# Mutations in a minibinder against a Eubacterium zinc D-Ala-D-Ala carboxypeptidase

Target sequence: MSILEVQRILSHLGYNPGEHDGLDGPNTQAAVKAFQRKAGIKADGIAGPVTRGHLAEAYKNSRASEHFAMSEYQCDCDGMYCGGFPELMEEALLAQVENLRNRLGRPVIITSGVRCTQRNHEVRGIEYSKHKIGCAADLYCPGVHYSEVAAVARELGLGVIEYPEQRFVHVEV

Starting binder sequence: DEEESEEERERRRRRMKAFIKRQLEKYIRAVKTPKIDPEFIEIMKDEVRRAFKGLSDEEIEEALEEAQKEFQKLERERR

Co-folded model of the target and the binder:
Amino acid sequence: MSILEVQRILSHLGYNPGEHDGLDGPNTQAAVKAFQRKAGIKADGIAGPVTRGHLAEAYKNSRASEHFAMSEYQCDCDGMYCGGFPELMEEALLAQVENLRNRLGRPVIITSGVRCTQRNHEVRGIEYSKHKIGCAADLYCPGVHYSEVAAVARELGLGVIEYPEQRFVHVEV
Amino acid sequence: DEEESEEERERRRRRMKAFIKRQLEKYIRAVKTPKIDPEFIEIMKDEVRRAFKGLSDEEIEEALEEAQKEFQKLERERR
Repeated sequence: MSILEVQRILSHLGYNPGEHDGLDGPNTQAAVKAFQRKAGIKADGIAGPVTRGHLAEAYKNSRASEHFAMSEYQCDCDGMYCGGFPELMEEALLAQVENLRNRLGRPVIITSGVRCTQRNHEVRGIEYSKHKIGCAADLYCPGVHYSEVAAVARELGLGVIEYPEQRFVHVEV
Repeated sequence: DEEESEEERERRRRRMKAFIKRQLEKYIRAVKTPKIDPEFIEIMKDEVRRAFKGLSDEEIEEALEEAQKEFQKLERERR
């Protein structure tokens, strides 16, 4: 886990690490310290191995958006190849999937979020799949035809691939 | 195509079961009903066939049945 990833996780969790510049500056150290206090661990402002483990777990257990938990986006390798988030989810994707759910007005099921390289290979994803960088999700909306889901997603400005035989939609940013 | 050991096949079965369980959990949490849409069951089957090649239809059906029974039990316990 890099300092940039620490900063992105802290911002996602509602702390203010300052600019996401990959540099362990005073604003990042203060946000790390605030996180450590909330987590009940040594609050030294240092994102060491223990703190980074707590950050990863807090990220996985957090909300992605109002209707979705972050865990709904985690890699489906079940710990075989990665800890669940080999890359962080792009916040713009999370917001747009929430927008899509609200436009449809019905529950949306995320069938695939971020993928590690090995999981991407298992599902025969393309080598440079946006799933590998947290910029895509596969989804299904019970009671709504996949083509209608796709149409609404396109109106929102998402990239869209329809899978008629599997009856799901891939969205990406 | 590398020869698969029985241990590798059993690990693949366990991973399939975990995947099915996770997907059903997402569905039940979102839809908040005990009844799973049959279309979603078919979507999961298709994804399992794609991601977990070499498992039989019988193994897939057994895993789906097991996961659905587990969730029905949990729903009764929550009431």

All structures and effects described here were computed, and none rests on measurement.

## Step 1: phenylalanine 52 to tyrosine

Binder Phe52, in a loop, only grazed target Arg119. Mutating it to tyrosine was predicted to leave the binder holding the target more tightly, and the variant became the baseline. Tyr52 hydrogen-bonded to Arg119, probably because the added hydroxyl gave the guanidinium group an acceptor while the ring was preserved.

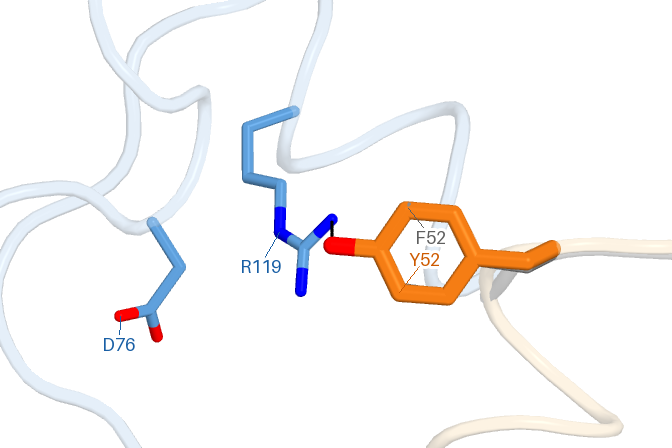
Phenylalanine 52 to tyrosine beside target Asp76 and Arg119, with the old side chain gray, the new one orange and target residues blue. Only one of the repeated predictions is pictured each time, with dashes for its possible hydrogen bonds; some don't hold up in repeat predictions, and the text doesn't count them.

## Step 2: arginine 22 to glutamate, tyrosine 27 to histidine

In the binder's first helix, Arg22 formed a salt bridge with target Asp76 and hydrogen bonds to the Ser71 and Gln74 backbone, while Tyr27 lay against target Ile109 and Pro142. Predicted affinity fell far below the baseline, and the pair was discarded. The variant could not be placed reliably on the target. Charge repulsion from Asp76 and poorer hydrophobic packing by histidine were both plausible causes.

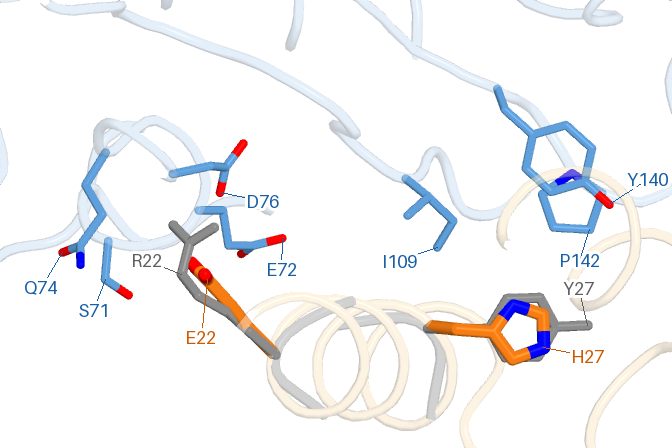
Arginine 22 to glutamate and tyrosine 27 to histidine, overlaid on the baseline pose near target Asp76, Ile109 and Pro142.

## Step 3: arginine 15 to valine, arginine 22 to tryptophan

Binder Arg15, also in the first helix, rested on target Met80 and paired with Glu122, despite the nearby positive Arg119. It was replaced together with Arg22, the partner of target Asp76. Modelled binding was greatly diminished, and neither mutation was kept. Val15 still touched Met80 and Trp22 met target Ser71, but both salt bridges disappeared, as did several contacts farther along the binder. Hydrophobic side chains apparently could not replace the charge pairing.

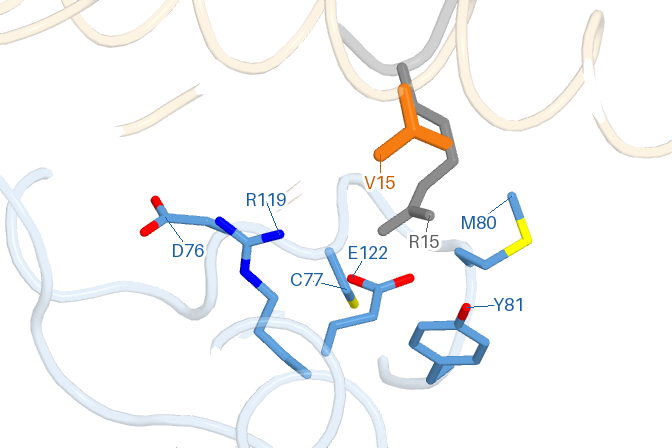
Arginine 15 to valine near target Met80, Arg119 and Glu122.

## Step 4: arginine 15 to phenylalanine, aspartate 37 to tyrosine

Binder Arg15 contacted target Met80 and Glu122, and the binder's loop residue Asp37 hydrogen-bonded to target Tyr140. With both made aromatic, the predicted association deteriorated sharply, so the baseline stood. Phe15 retained Met80 but lost the salt bridge, Tyr37 found no stable partner, and binder Phe40 left target Ile109 and Tyr140. Either mutation could have been responsible.

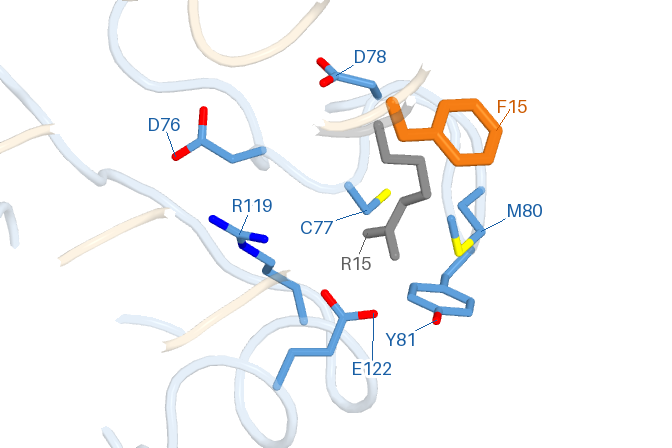
Arginine 15 to phenylalanine near target Met80, Arg119 and Glu122.

## Step 5: alanine 30 to tryptophan, aspartate 37 to glutamine

Binder Ala30, in the first helix, lightly touched target Pro107, Val108 and Ile109, while Asp37 bonded to target Tyr140. The two mutations were expected to leave the binder attached much less tightly and were rejected. Trp30 reached target His67, Glu72 and Pro107, but Gln37 lost the hydrogen bond and binder Tyr27 left target Pro142. The bulky indole may have made its contacts by displacing its neighbours.

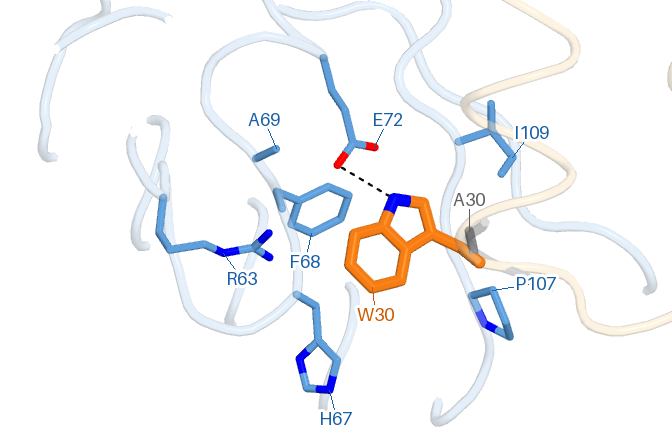
Alanine 30 to tryptophan near target His67, Glu72 and Pro107.

## Step 6: glutamate 39 to leucine, lysine 53 to methionine

Binder Glu39, in the second helix, lay against target Tyr140 and Arg167, and the binder's loop residue Lys53 against the similarly charged target Arg124. Computed affinity did not depart from the baseline, which was retained. Leu39 kept both contacts, whereas Met53 only brushed Arg124. Removing the like charge may have been offset by lost packing, including that of binder Ile43 on Arg167.

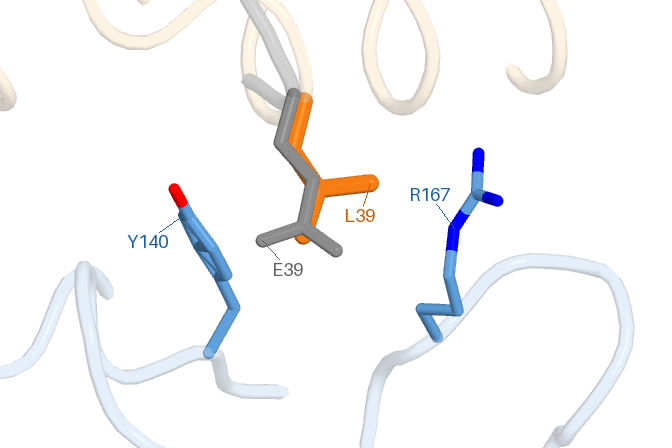
Glutamate 39 to leucine beside target Tyr140 and Arg167.

## Step 7: aspartate 46 to serine

Binder Asp46, in the second helix, formed a salt bridge with target Arg167. Predicted binding was essentially unaffected by serine, which was not adopted. Ser46 made only faint contact with target Gln166. The bridge seemed dispensable, as is common for ion pairs that compete with water.

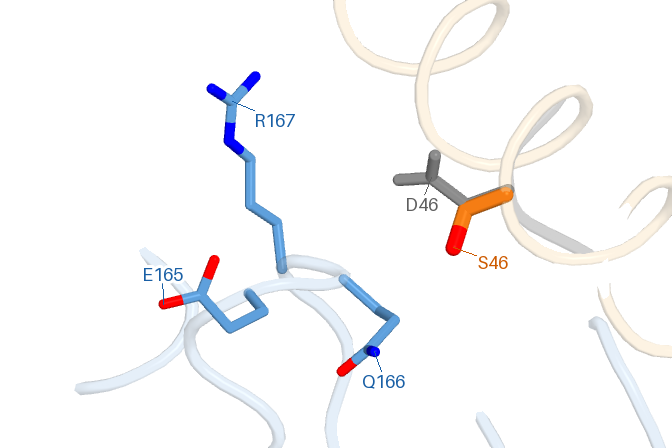
Aspartate 46 to serine near target Gln166 and Arg167.

## Step 8: isoleucine 43 to leucine, alanine 51 to glycine

In the binder's second helix, Ile43 sat on target Tyr140 and Arg167, and Ala51 skimmed target Arg119, Glu122 and Val123. With both mutations, the modelled association improved, and this variant became the baseline.

Leu43 packed against target Tyr140, Gln166 and Phe168, while Gly51 remained marginal. Binder Glu39 gained a salt bridge to Arg167 and Tyr52 settled against Arg119, although binder Glu47 lost its bond to target Thr111 and Lys53 left target Arg124. Leucine's branching may have suited the aromatic patch, or glycine may have let the adjacent loop adjust; their contributions were not separated.

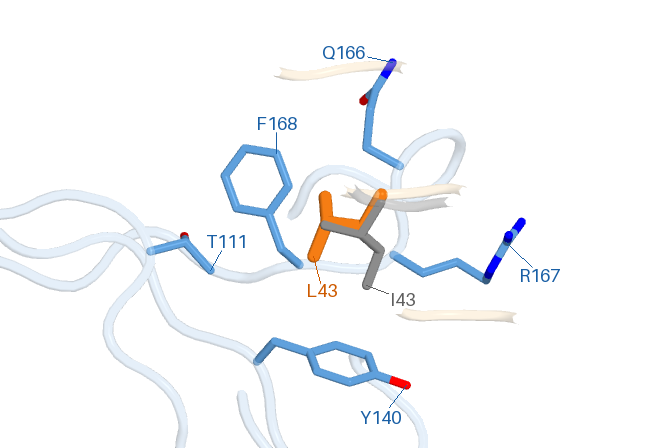
Isoleucine 43 to leucine near target Tyr140, Gln166 and Phe168.

## Step 9: lysine 53 to arginine, glutamate 58 to arginine

Neither binder Lys53 nor Glu58, in the third helix, had a persistent target contact. The two arginines were predicted to leave binding about as tight as before and were not kept. Arg53 lay against target Arg124, where like charges may have cancelled any packing benefit. Arg58 stayed clear of the target.

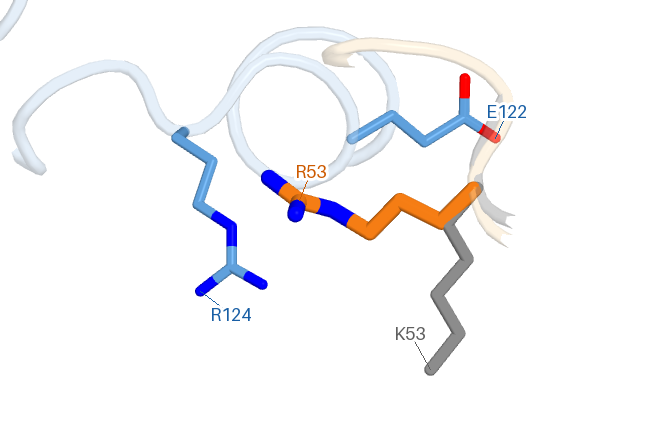
Lysine 53 to arginine near target Glu122 and Arg124.

## Step 10: lysine 26 to proline

Binder Lys26, in the first helix, leaned on target Glu72 and hydrogen-bonded to the backbone of Glu72 and Ile110. Predicted affinity declined steeply with proline, which was rejected. Pro26 lost both bonds, and binder Glu39 separated from target Tyr140. Proline has no donor to offer backbone carbonyls and probably also distorted the helix.

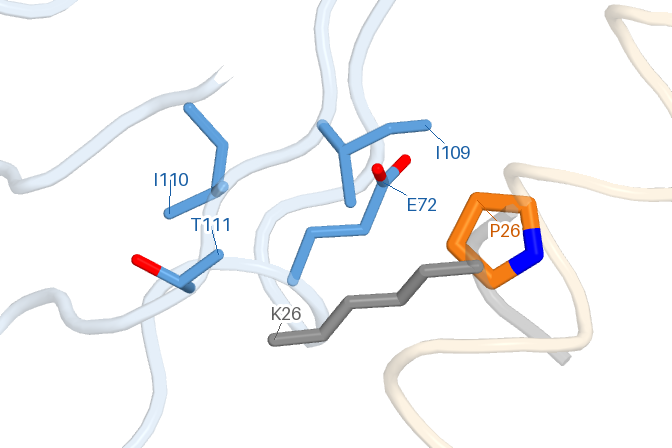
Lysine 26 to proline near target Glu72, Ile109 and Ile110.

## Step 11: lysine 53 to arginine

Binder Lys53, which lacked a stable partner, was next mutated alone. Computed binding was effectively unchanged, and lysine was retained. Arg53 hydrogen-bonded to the backbone of target Glu122 but again met the positive Arg124. Neither arginine nor the earlier methionine suggested that this position contributed much.

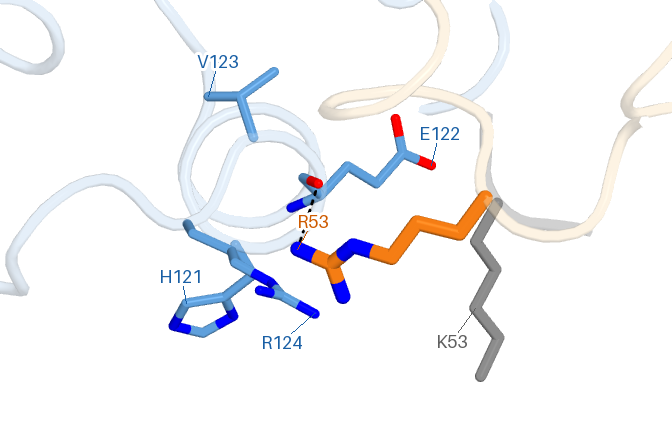
Lysine 53 to arginine beside target Glu122 and Arg124.

## Step 12: glutamate 42 to glutamine, glutamate 47 to glutamine

Binder Glu42 and Glu47, in the second helix, grazed target Arg167 and Phe168, respectively. With both neutralized, the predicted association held steady, and the baseline stayed. Gln42 had no lasting contact, while Gln47 hydrogen-bonded to target Thr111. That bond may have done little more than replace one to water.

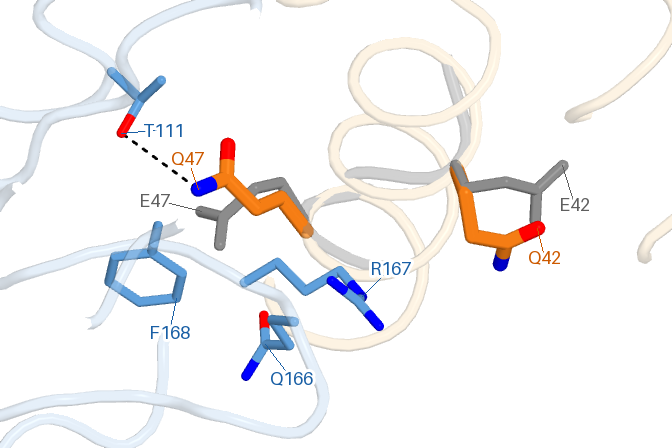
Glutamate 47 to glutamine and glutamate 42 to glutamine near target Thr111, Arg167 and Phe168.

## Step 13: alanine 18 to arginine

Binder Ala18, in the first helix, scarcely reached target Asp78. Arginine was expected to leave the binder attached just as tightly and was not carried forward. Arg18 formed a salt bridge with Asp78, but immobilizing a long, well-hydrated side chain may have consumed the gain.

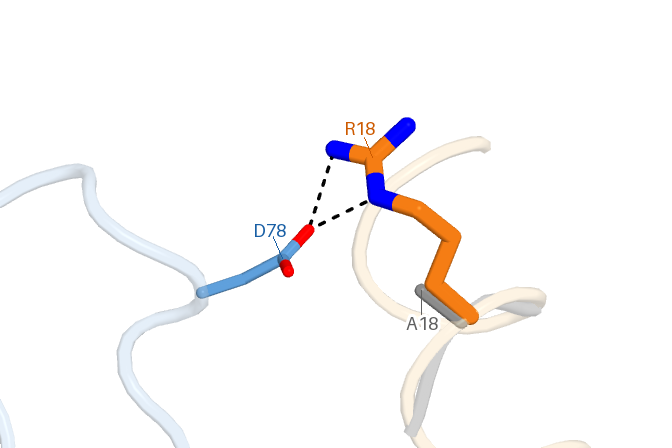
Alanine 18 to arginine beside target Asp78.

## Step 14: glutamine 23 to asparagine

Binder Gln23, in the first helix, hydrogen-bonded to the backbone of target Thr111. Modelled affinity with asparagine matched the baseline, which was kept. The shorter amide lost that bond, but binder Phe40 gained contact with Thr111, and binder Arg50 and Gly51 bonded to target Val123 and Arg119, respectively, perhaps compensating.

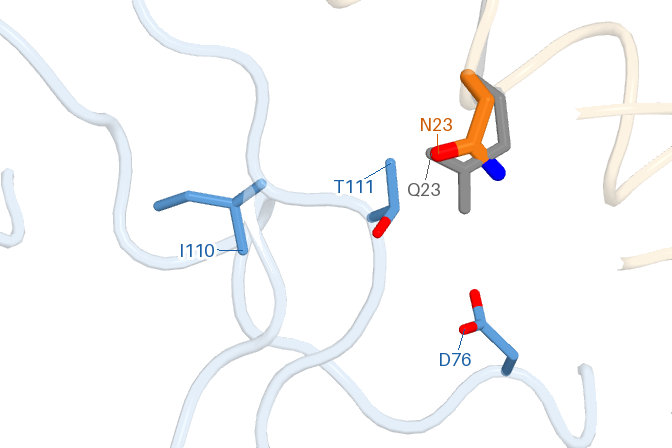
Glutamine 23 to asparagine near target Ile110 and Thr111.

## Step 15: lysine 35 to glutamate

Binder Lys35 lay in a loop without any regular target contact. Predicted binding was insensitive to the charge reversal, which was not adopted. Glu35 also had no partner, consistent with a position outside the interface.

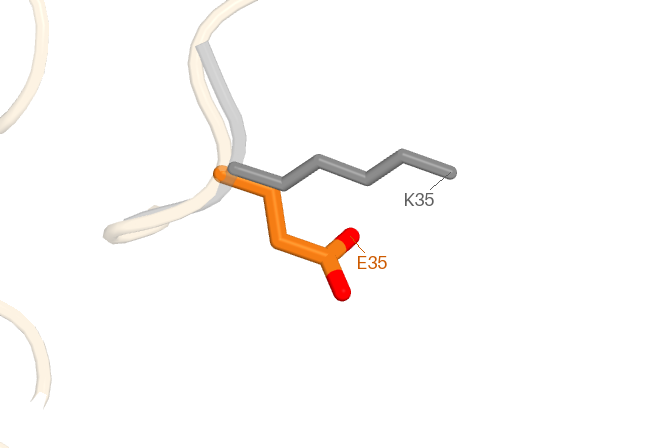
Lysine 35 to glutamate, with no target residue close enough to be drawn.

## Step 16: tyrosine 27 to tryptophan, arginine 50 to valine

Binder Tyr27 covered target Ile109 and Pro142, while Arg50, in the second helix, rested on target Val123 near the positive Arg115. With these mutations, the computed association weakened, and the pair was dropped. Trp27 kept the same partners, and Val50 touched target Val123 and Arg124. The contacts did not explain the decline.

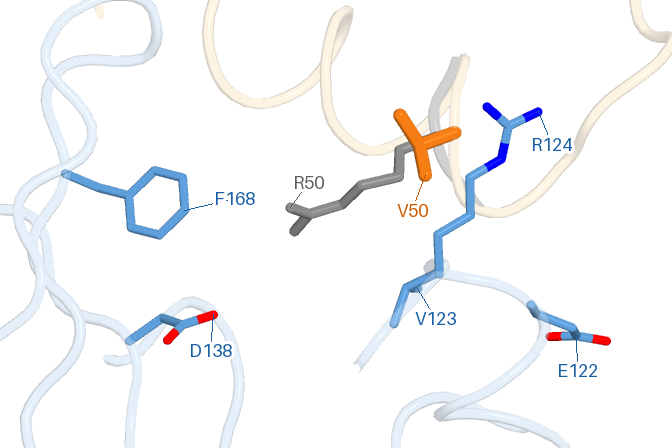
Arginine 50 to valine near target Val123 and Arg124.

## Step 17: alanine 30 to valine

Binder Ala30, just touching target Pro107, Val108 and Ile109, was mutated alone. Valine was predicted to leave the binder holding much less tightly and was rejected. Val30 pressed on Pro107, but binder Val31 lost that residue and Leu43 lost target Phe168. As suspected for tryptophan, extra bulk probably shifted the binder; valine also favors helices less than alanine does.

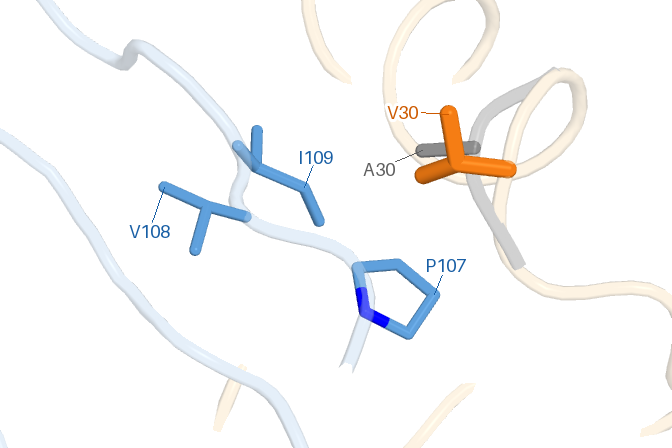
Alanine 30 to valine beside target Pro107, Val108 and Ile109.

## Step 18: alanine 30 to tyrosine, aspartate 37 to methionine

Binder Ala30, next to target Pro107, was replaced together with Asp37, the hydrogen-bond partner of target Tyr140. Predicted affinity dropped far below the baseline, and both mutations were discarded. Tyr30 bonded to target Glu72 and the His67 backbone, while Met37 exchanged its Tyr140 bond for contact with target Pro142. Binder Val31 again left Pro107, consistent with crowding at position 30, although losing Asp37 may have contributed.

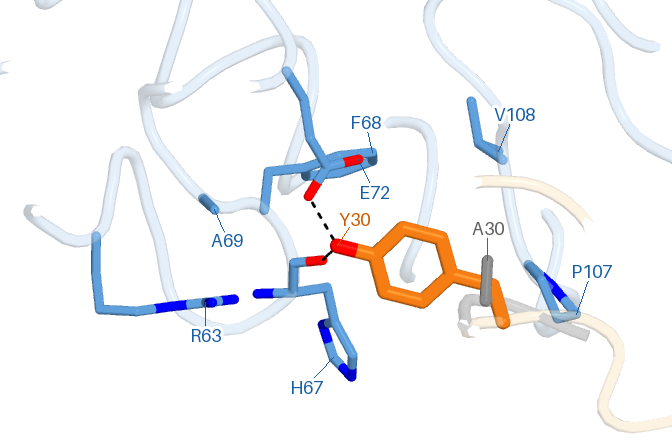
Alanine 30 to tyrosine near target His67, Glu72 and Pro107.

## Final design

The best design was the baseline from step 8, carrying phenylalanine 52 to tyrosine, isoleucine 43 to leucine and alanine 51 to glycine. It was predicted to bind far better than the starting design, with a confidently modelled interface.

Final binder sequence: DEEESEEERERRRRRMKAFIKRQLEKYIRAVKTPKIDPEFIELMKDEVRRGYKGLSDEEIEEALEEAQKEFQKLERERR

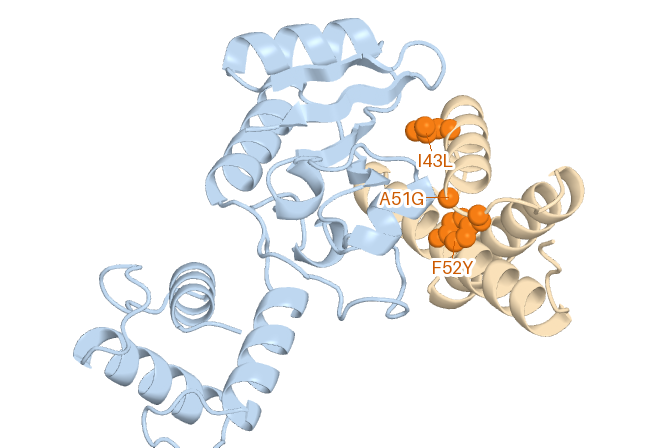
The final complex, with the target pale blue, the binder pale orange and side chains differing from the start as orange spheres.

## What the predictions favored

Along the binder's first helix, the predictions favored long, positive side chains: Arg15 for target Glu122, Arg22 for target Asp76 and Lys26 for the backbone of target Glu72 and Ile110. Of these, only Lys26 was mutated alone, and only to proline.

Hydrophobic packing came from binder Tyr27, Val31, Phe40 and Leu43, spread over target Pro107, Ile109, Tyr140, Pro142 and Phe168. Binder position 52 favored an aromatic ring with a hydroxyl for target Arg119. Binder Asp37 appeared worth keeping for target Tyr140, although it was never replaced alone.

The predictions argued against enlarging binder Ala30, placing proline in the first helix or removing that helix's salt bridges to Asp76 and Glu122. Binder positions 18, 23, 35, 39, 42, 46, 47, 53 and 58 tolerated the mutations tried, but new polar contacts at 18, 47 and 53 brought no predicted gain.